The target is thioredoxin from Chlamydia pneumoniae.

Target sequence: MVKIISSENFDSFIASGLVLVDFFAEWCGPCRMLTPILENLAAELPHVTIGKINIDENSKPAETYEVSSIPTLILFKDGNEVARVVGLKDKEFLTNLINKHA

Starting nanobody, numbered sequentially along the chain: DVQLVESGGGSVQAGGSLRLSCAASGRTSDIYIMAWFRQAPGKEREFVVAIILSGGIASYADSVKGRFTISVDNAKDTVYLQMNSLKPEDTAVYYCAALLYSSKSSADYDYWGLGTQVTVSS

Predicted structure:
């Protein structure tokens, strides 16, 4: 299950383990297409935690990580950015990315 | 009220470039997002690109990423779409759209232009 996160819990959400964060907005067409892909990944890959954050409601994390395009996916390992992907990607691409850093 | 006028459409050969403009007038200070959509005959209208006018965060459809670039001239309340490496699949009517600050959590844009035709021949 993809968890909805906010500026207030962002740091604790990414603090430990392997965490993938989707930076999105409602006006972003590709962002809506990514949601079902991420739900499938969350169901299939128990070793990654997946969250999404709406940049219009939660601007600070996008500023901190210099997100200039959406969707952007950032993979964290124990609170540290280890990978970043801009734009819509399919399930196979994201699975390989996640497993590379597991 | 906001009015949007597109320009710059035309015909080019595959591999060519075009630059579209969308000029906004009226209550332009209320605009949060400017976007481009396109519609080919017999197909549903599809998202191409959007940008936050003040902040510059953009979103590109995967099919145009790397080939199309949106830019903003806030002094003229105008956005541009630079379209490079055009393909026959890019043939469509291109529409400019605007989303207001009051609607920023919506997927439904508030104002639309009448569109400009882009035709890419092989």
């Amino acid at each position: 299950m993809v968890k909805i996160i906010s500026s207030e819990n962002f740091d604790s959400f990414i603090a430990s383990g392997l965490v993938l964060v989707d930076f999105f907005a409602e006006w972003c067409g590709p962002c809506r297409m990514l949601t079902p892909i991420l739900e499938n990944l969350a169901a299939e890959l128990p070793h990654v935690t997946i969250g999404k954050i709406n940049i219009d409601e939660n601007s600070k994390p996008a500023e901190t990580y210099e997100v200039s395009s959406i969707p952007t996916l950032i993979l964290f390992k124990d609170g540290n950015e280890v990978a970043r992907v801009v734009g819509l990607k399919d399930k196979e691409f994201l699975t390989n990315l996640i497993n590379k850093h597991a | 009220d906001v009015q949007l006028v597109e320009s710059g459409g035309g015909s080019v050969q595959a591999g060519g470039s075009l630059r579209l403009s969308c000029a906004a007038s009226g209550r332009t200070s209320d605009i949060y997002i400017m976007a481009w959509f396109r519609q080919a005959p017999g197909k549903e209208r599809e998202f191409v690109v959007a940008i936050i006018l003040s902040g510059g965060i953009a979103s590109y459809a995967d099919s145009v990423k790397g080939r199309f670039t949106i830019s903003v001239d806030n002094a003229k309340d105008t956005v541009y779409l630079q379209m490079n490496s055009l393909k026959p699949e890019d043939t469509a009517v291109y529409y400019c759209a605007a989303l207001l600050y009051s609607s920023k959590s919506s997927a439904d844009y508030d104002y639309w232009g009448l569109g400009t035709q882009v035709t890419v021949s092989s």

All structures here are models, and every effect on binding comes from a calculation rather than an experiment.

Round 1 makes G56A/Y109S in the nanobody, and predicted binding is far weaker than for the starting design, which remains the baseline. Before mutation, G56 in CDR2 only grazes target S68, while Y109 in CDR3 hydrogen-bonds to the backbone of target W27. Serine may be too short to reach that backbone, but the variant cannot be placed reliably on the target, and neither mutation is tested alone.

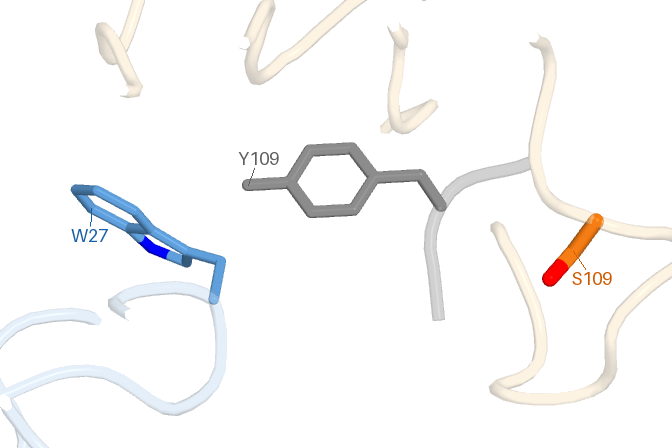
Y109S beside target W27, with the variant laid onto the earlier pose, the old side chain in gray, the new one in orange and the target in blue. These views use one predicted model apiece and draw its polar contacts as dashes; the text goes by what most predictions agree on, which may be fewer bonds.

In round 2, I33F/S106I underperforms in silico by a wide margin and is dropped. The baseline's I33, in CDR1, rests against target W27, and S106, in CDR3, brushes target E26 and W27. Both replacements add hydrophobic bulk near the same tryptophan and could crowd it. With no dependable model of the complex, that remains a conjecture.

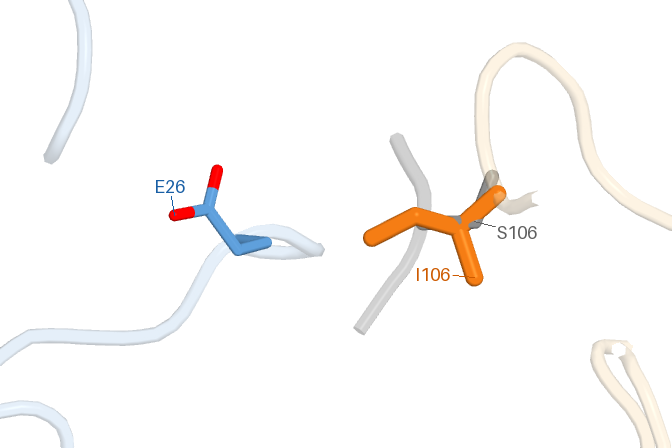
S106I near target E26, with the variant laid onto the earlier pose.

Round 3 changes neighboring CDR2 residues with I57N/A58Q. Predicted binding is much weaker, and the baseline stands. I57 had nestled against target I55, S68 and I70, while the backbone of A58 had hydrogen-bonded to the target's S68–I70 loop. A polar asparagine plausibly suits those isoleucines poorly, although the variant's placement is too uncertain to confirm this or to clear the glutamine.

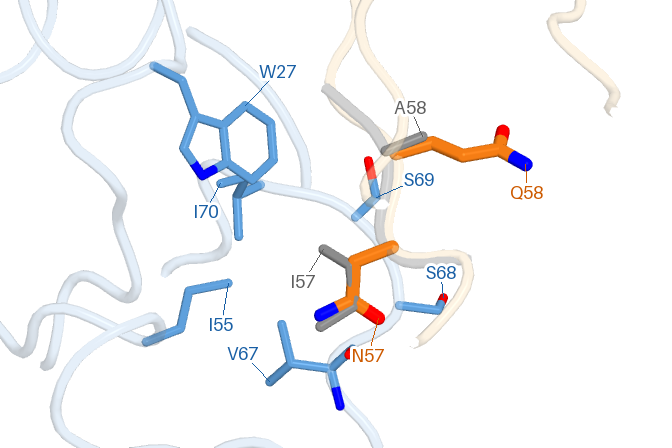
I57N/A58Q laid onto the earlier pose, among target W27, I55 and V67 to I70.

Round 4 introduces A58T alone, which outperforms the baseline in silico and replaces it. Like alanine, this CDR2 threonine pairs its backbone with those of target S68 and I70 and makes a further backbone hydrogen bond to S69. The unchanged contacts do not explain the gain. One possibility is that threonine, being β-branched, favors the extended conformation that such pairing requires.

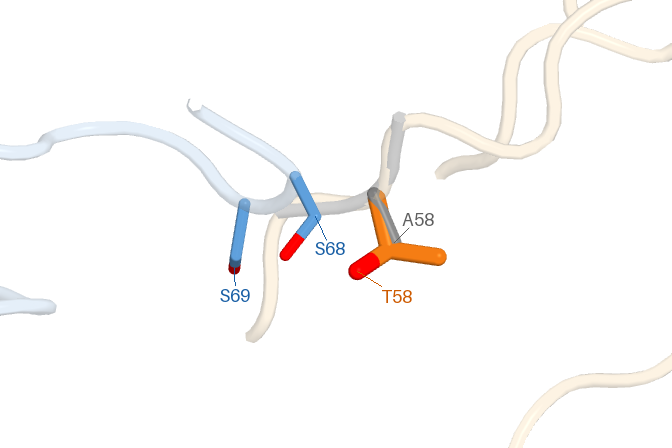
A58T next to target S68 and S69.

With I57K/S106R in round 5, predicted binding becomes far weaker, and neither mutation is kept. Lysine brings a charge to the CDR2 position that lay against target I55 and I70, and arginine puts a long side chain where CDR3 skimmed target E26 and W27. Burying a charge among isoleucines would be costly, but no trustworthy binding geometry emerges, and either mutation could be responsible.

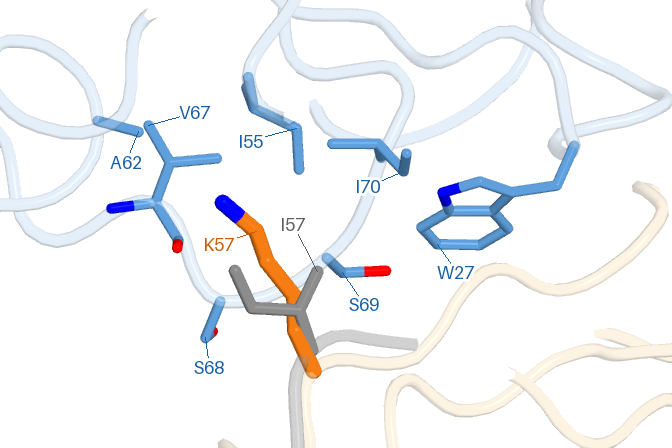
I57K laid onto the earlier pose, with target residues including I55, S68 and I70.

Round 6 brings K104R/S105G to CDR3. Predicted binding is stronger, and both mutations enter the baseline. Where lysine had only glancing contact with target W27 and D56, arginine settles against D56. Position 105 stays peripheral, moving from the fringe of target E26 and E57 to that of E26 and D56, and nanobody A107 gains contact with E26. Arginine's broad, positive guanidinium group may suit this acidic patch, and glycine may let the loop adjust, but their contributions cannot be separated.

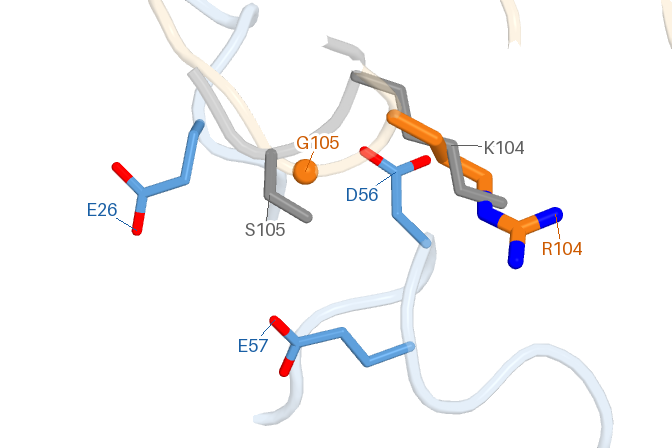
K104R/S105G facing target E26, D56 and E57.

I57T, in round 7, underperforms in silico and is set aside. The CDR2 isoleucine fitted closely against target I55, S68 and I70, whereas threonine only skirts W27, I55 and V67 to S69. Nanobody L99 also loses its contact with target W27. Since threonine keeps the β-branch but is smaller and more polar, the result suggests that this site needs hydrophobic volume.

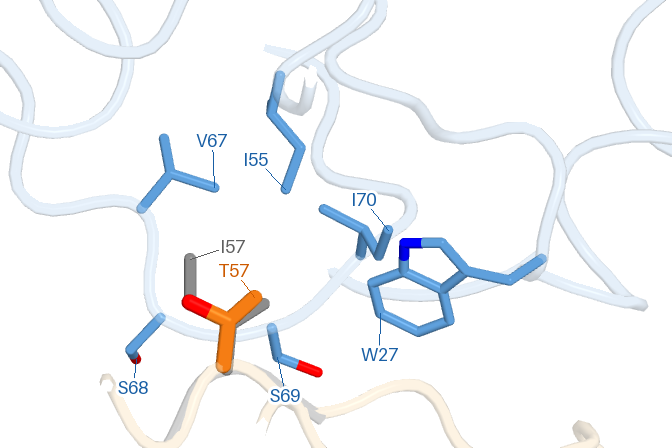
I57T among target W27, I55 and V67 to I70.

Round 8 tests R104L, and predicted binding is much weaker, so arginine stays. Leucine at this CDR3 position still lies against target D56, although nanobody A107 comes away from target E26. Proximity alone seems insufficient: a hydrocarbon side chain can cover a carboxylate, but it offers no charge or hydrogen bond in return for the water it displaces.

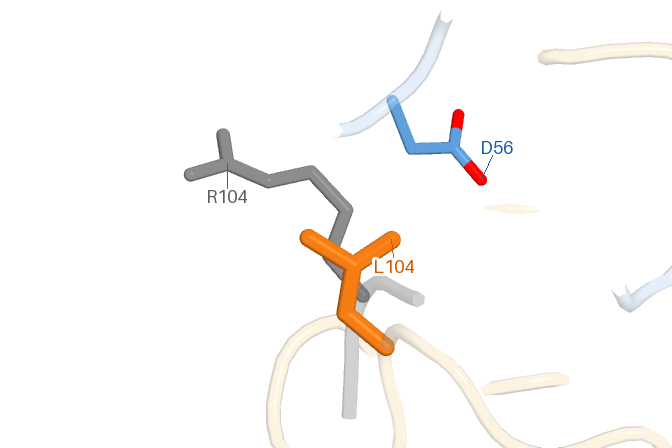
R104L against target D56.

Round 9 combines Y32G in CDR1 with L99T in CDR3. The pair underperforms in silico and is not retained. Y32 had both leaned on and hydrogen-bonded to target D56, and L99 had touched target W27; neither smaller replacement holds a lasting contact. Elsewhere, nanobody I57, S59 and A107 lose packing against target S68, W27 and E26, respectively. Nanobody R104 does form a salt bridge with D56, and A107 meets target R32, but these gains apparently cannot offset the losses.

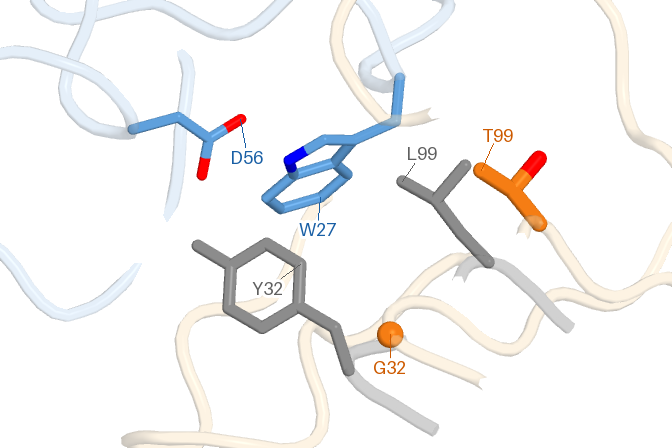
Y32G/L99T with target W27 and D56.

For R104W in round 10, predicted binding is far weaker, and the baseline is unchanged. Tryptophan maintains the CDR3 contact with target D56, but nanobody L99 separates from target W27 and A107 from E26. Large and flat though it is, the indole does not stand in for guanidinium. Together with the leucine result, this suggests that the acidic patch favors charge or polarity over bulk.

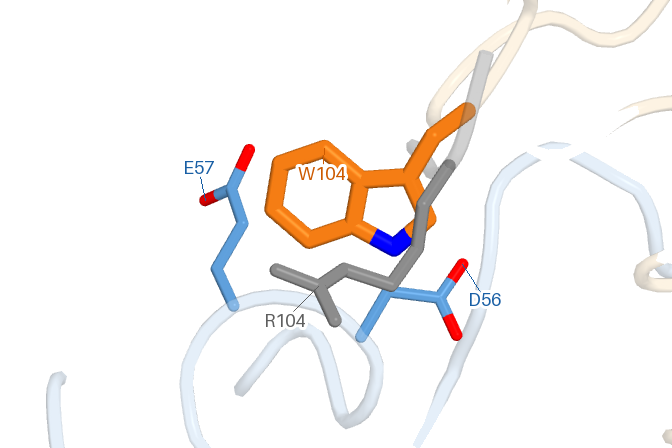
R104W near target D56 and E57.

Round 11 makes A107P, which leaves predicted binding essentially unchanged, and alanine is kept. Both residues sit against target E26. Proline restricts the backbone and removes its amide hydrogen, so this point in CDR3 appears to tolerate the constraint without profiting from it.

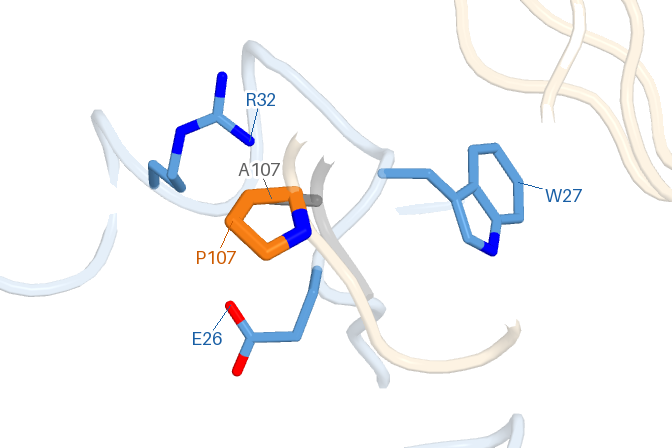
A107P with target E26, W27 and R32.

In round 12, I33V outperforms the baseline in silico and is carried forward. Valine preserves the CDR1 contact with target W27, while nanobody S59 loses its own contact with that residue. Nothing in these contacts accounts for the improvement. Removing a single carbon while keeping a branched, hydrophobic side chain may simply let the tryptophan sit more comfortably.

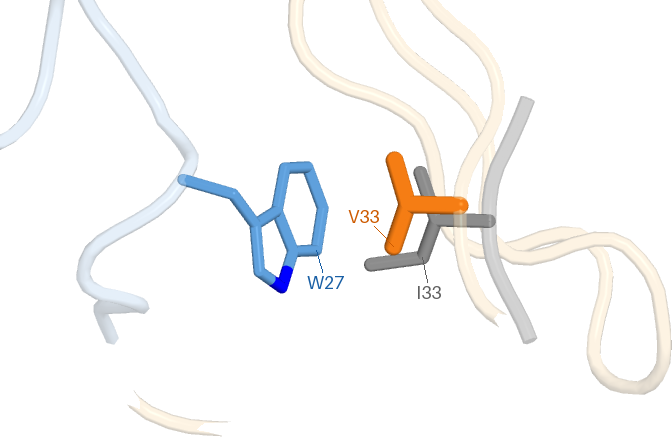
I33V against target W27.

Round 13 pairs R104Q/S106K in CDR3; predicted binding is weaker, and both are discarded. Glutamine stays against target D56 and adds a hydrogen bond to its backbone. Lysine, like the serine before it, hardly engages target E26 and W27, and framework residue F47 loses contact with target C28. Loss of the charge at 104 would fit the earlier substitutions there, with the lysine poorly placed to make up for it, though the pairing leaves the cause open.

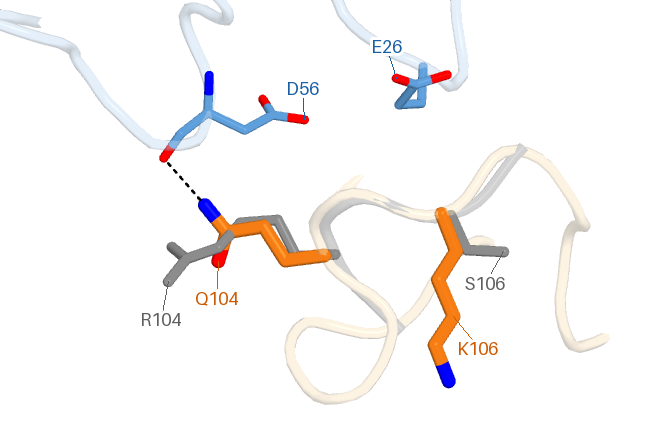
R104Q/S106K near target E26 and D56.

V33P/T58S, the combination in round 14, underperforms in silico and is not adopted. Proline in CDR1 still meets target W27, and serine in CDR2 keeps the backbone hydrogen bonds to target S68, S69 and I70. The visible loss is elsewhere, between nanobody R104 and target D56. Proline might distort CDR1, or serine might support the extended backbone less well than threonine, and this round cannot distinguish the two.

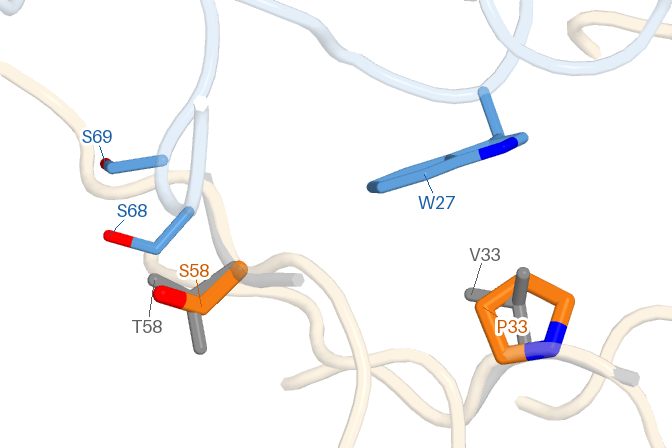
V33P/T58S with target W27, S68 and S69.

Predicted binding is weaker with Y109R in round 15, so tyrosine remains. In the current baseline this CDR3 residue both lies against target W27 and hydrogen-bonds to its backbone, and arginine does the same. However, nanobody F47 loses contact with target C28, and I57 with target S68. The rigid aromatic ring may help seat the wider interface in a way that a flexible, charged chain does not.

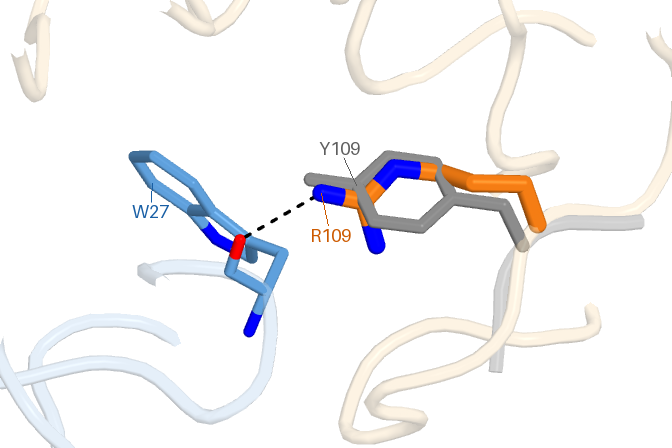
Y109R beside target W27.

Round 16 enlarges a CDR2 side chain through I52W, which underperforms in silico and is left behind. The new tryptophan contacts target W27, as isoleucine did, and nanobody I57 gains contact with target S69. Meanwhile, nanobody Y109 no longer presses against W27, and F47 parts from target C28. The larger ring probably shifts the fit around W27 at its neighbors' expense.

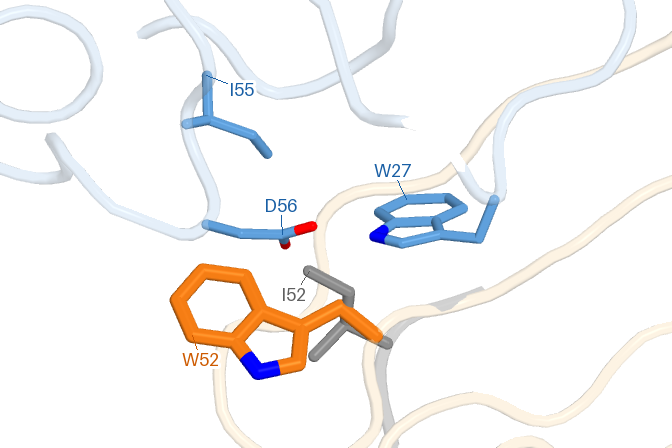
I52W with target W27, I55 and D56.

With A107S in round 17, the design performs on a par with the baseline in silico, and alanine stays. This CDR3 alanine now rests against target R32, whereas serine is only loosely near E26, W27 and R32. Giving up the close contact has little effect, which, like the proline result, suggests that the position contributes little.

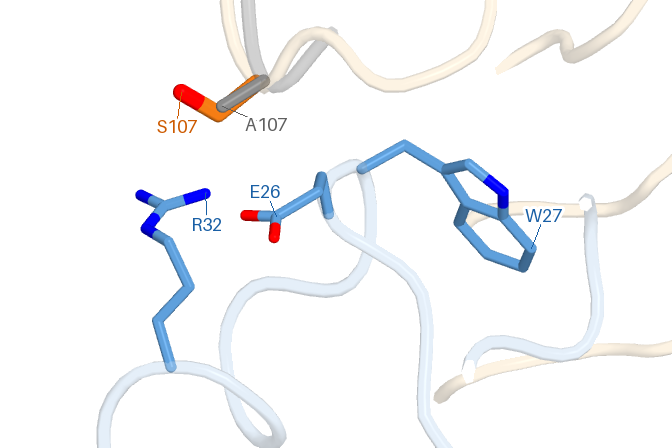
A107S near target E26, W27 and R32.

Round 18 places G56Y in CDR2. Predicted binding is about the same, and the baseline keeps its glycine. Tyrosine makes no more than the marginal contact with target S68 that glycine did, so its ring probably points away from the interface. This tolerance makes Y109S the likelier cause of the loss in round 1, although G56A is never tested alone.

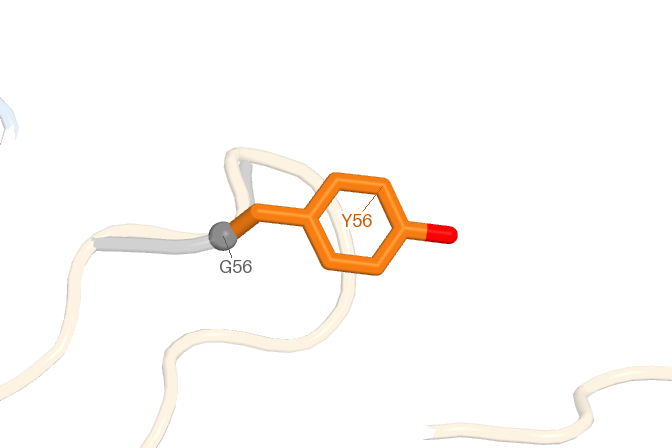
G56Y, with no target residue close enough to be drawn.

In round 19, Y32N underperforms in silico and is rejected. The CDR1 tyrosine lies against target D56 and hydrogen-bonds to it, while asparagine comes only within grazing distance. Asparagine can also donate hydrogen bonds, so the shortfall is probably one of reach and contact surface. This supports a role for the missing tyrosine in round 9, without excluding one for L99T.

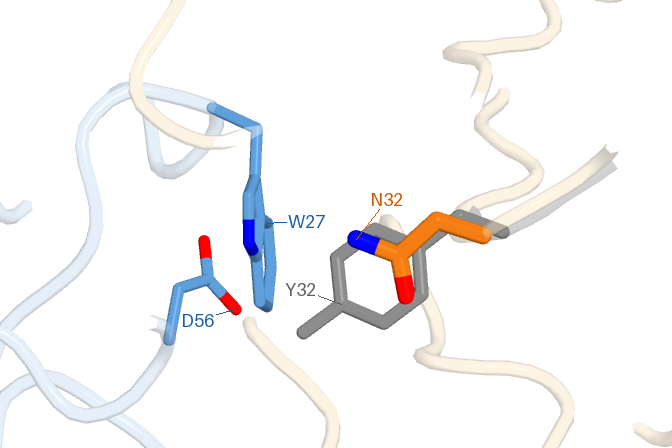
Y32N with target W27 and D56.

The best design overall is the baseline established in round 12, carrying I33V/A58T/K104R/S105G. Its predicted binding is far stronger than that of the starting nanobody, and its interface is modelled with confidence.

Final sequence: DVQLVESGGGSVQAGGSLRLSCAASGRTSDIYVMAWFRQAPGKEREFVVAIILSGGITSYADSVKGRFTISVDNAKDTVYLQMNSLKPEDTAVYYCAALLYSSRGSADYDYWGLGTQVTVSS

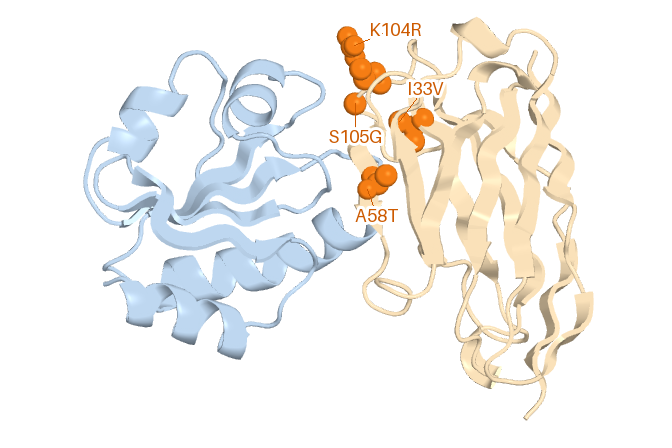
The whole final complex, with the target in pale blue, the nanobody in pale orange and the side chains that differ from the start as orange spheres.

The predictions favor a binder that surrounds target W27 with closely fitted, largely hydrophobic side chains. Here these are V33, A50, I52, L99 and Y109, with framework F47 covering target C28 to P30 next door. More bulk is not an advantage in itself: valine is preferred to isoleucine at 33, and isoleucine to tryptophan at 52. At 109, tyrosine offers both a ring and a hydrogen bond to the target backbone, and is favored over arginine.

Along the target's S68–I70 loop, the models favor backbone pairing through position 58, where threonine does better than alanine, next to a full-sized hydrophobic residue at 57 that reaches target I55 and I70. Nanobody S59 and K65 add hydrogen bonds to the backbones of target I70 and V86, though neither is tested by mutation. Target D56 calls for long, polar partners, namely tyrosine at 32 and arginine at 104, the latter gained together with glycine at 105. Nanobody positions 56 and 107 tolerate the single substitutions tried but gain nothing from them. The predictions argue most clearly against a hydrophobic residue at 104, and also against shortening the side chain at 32, making 57 small and polar, or crowding target W27.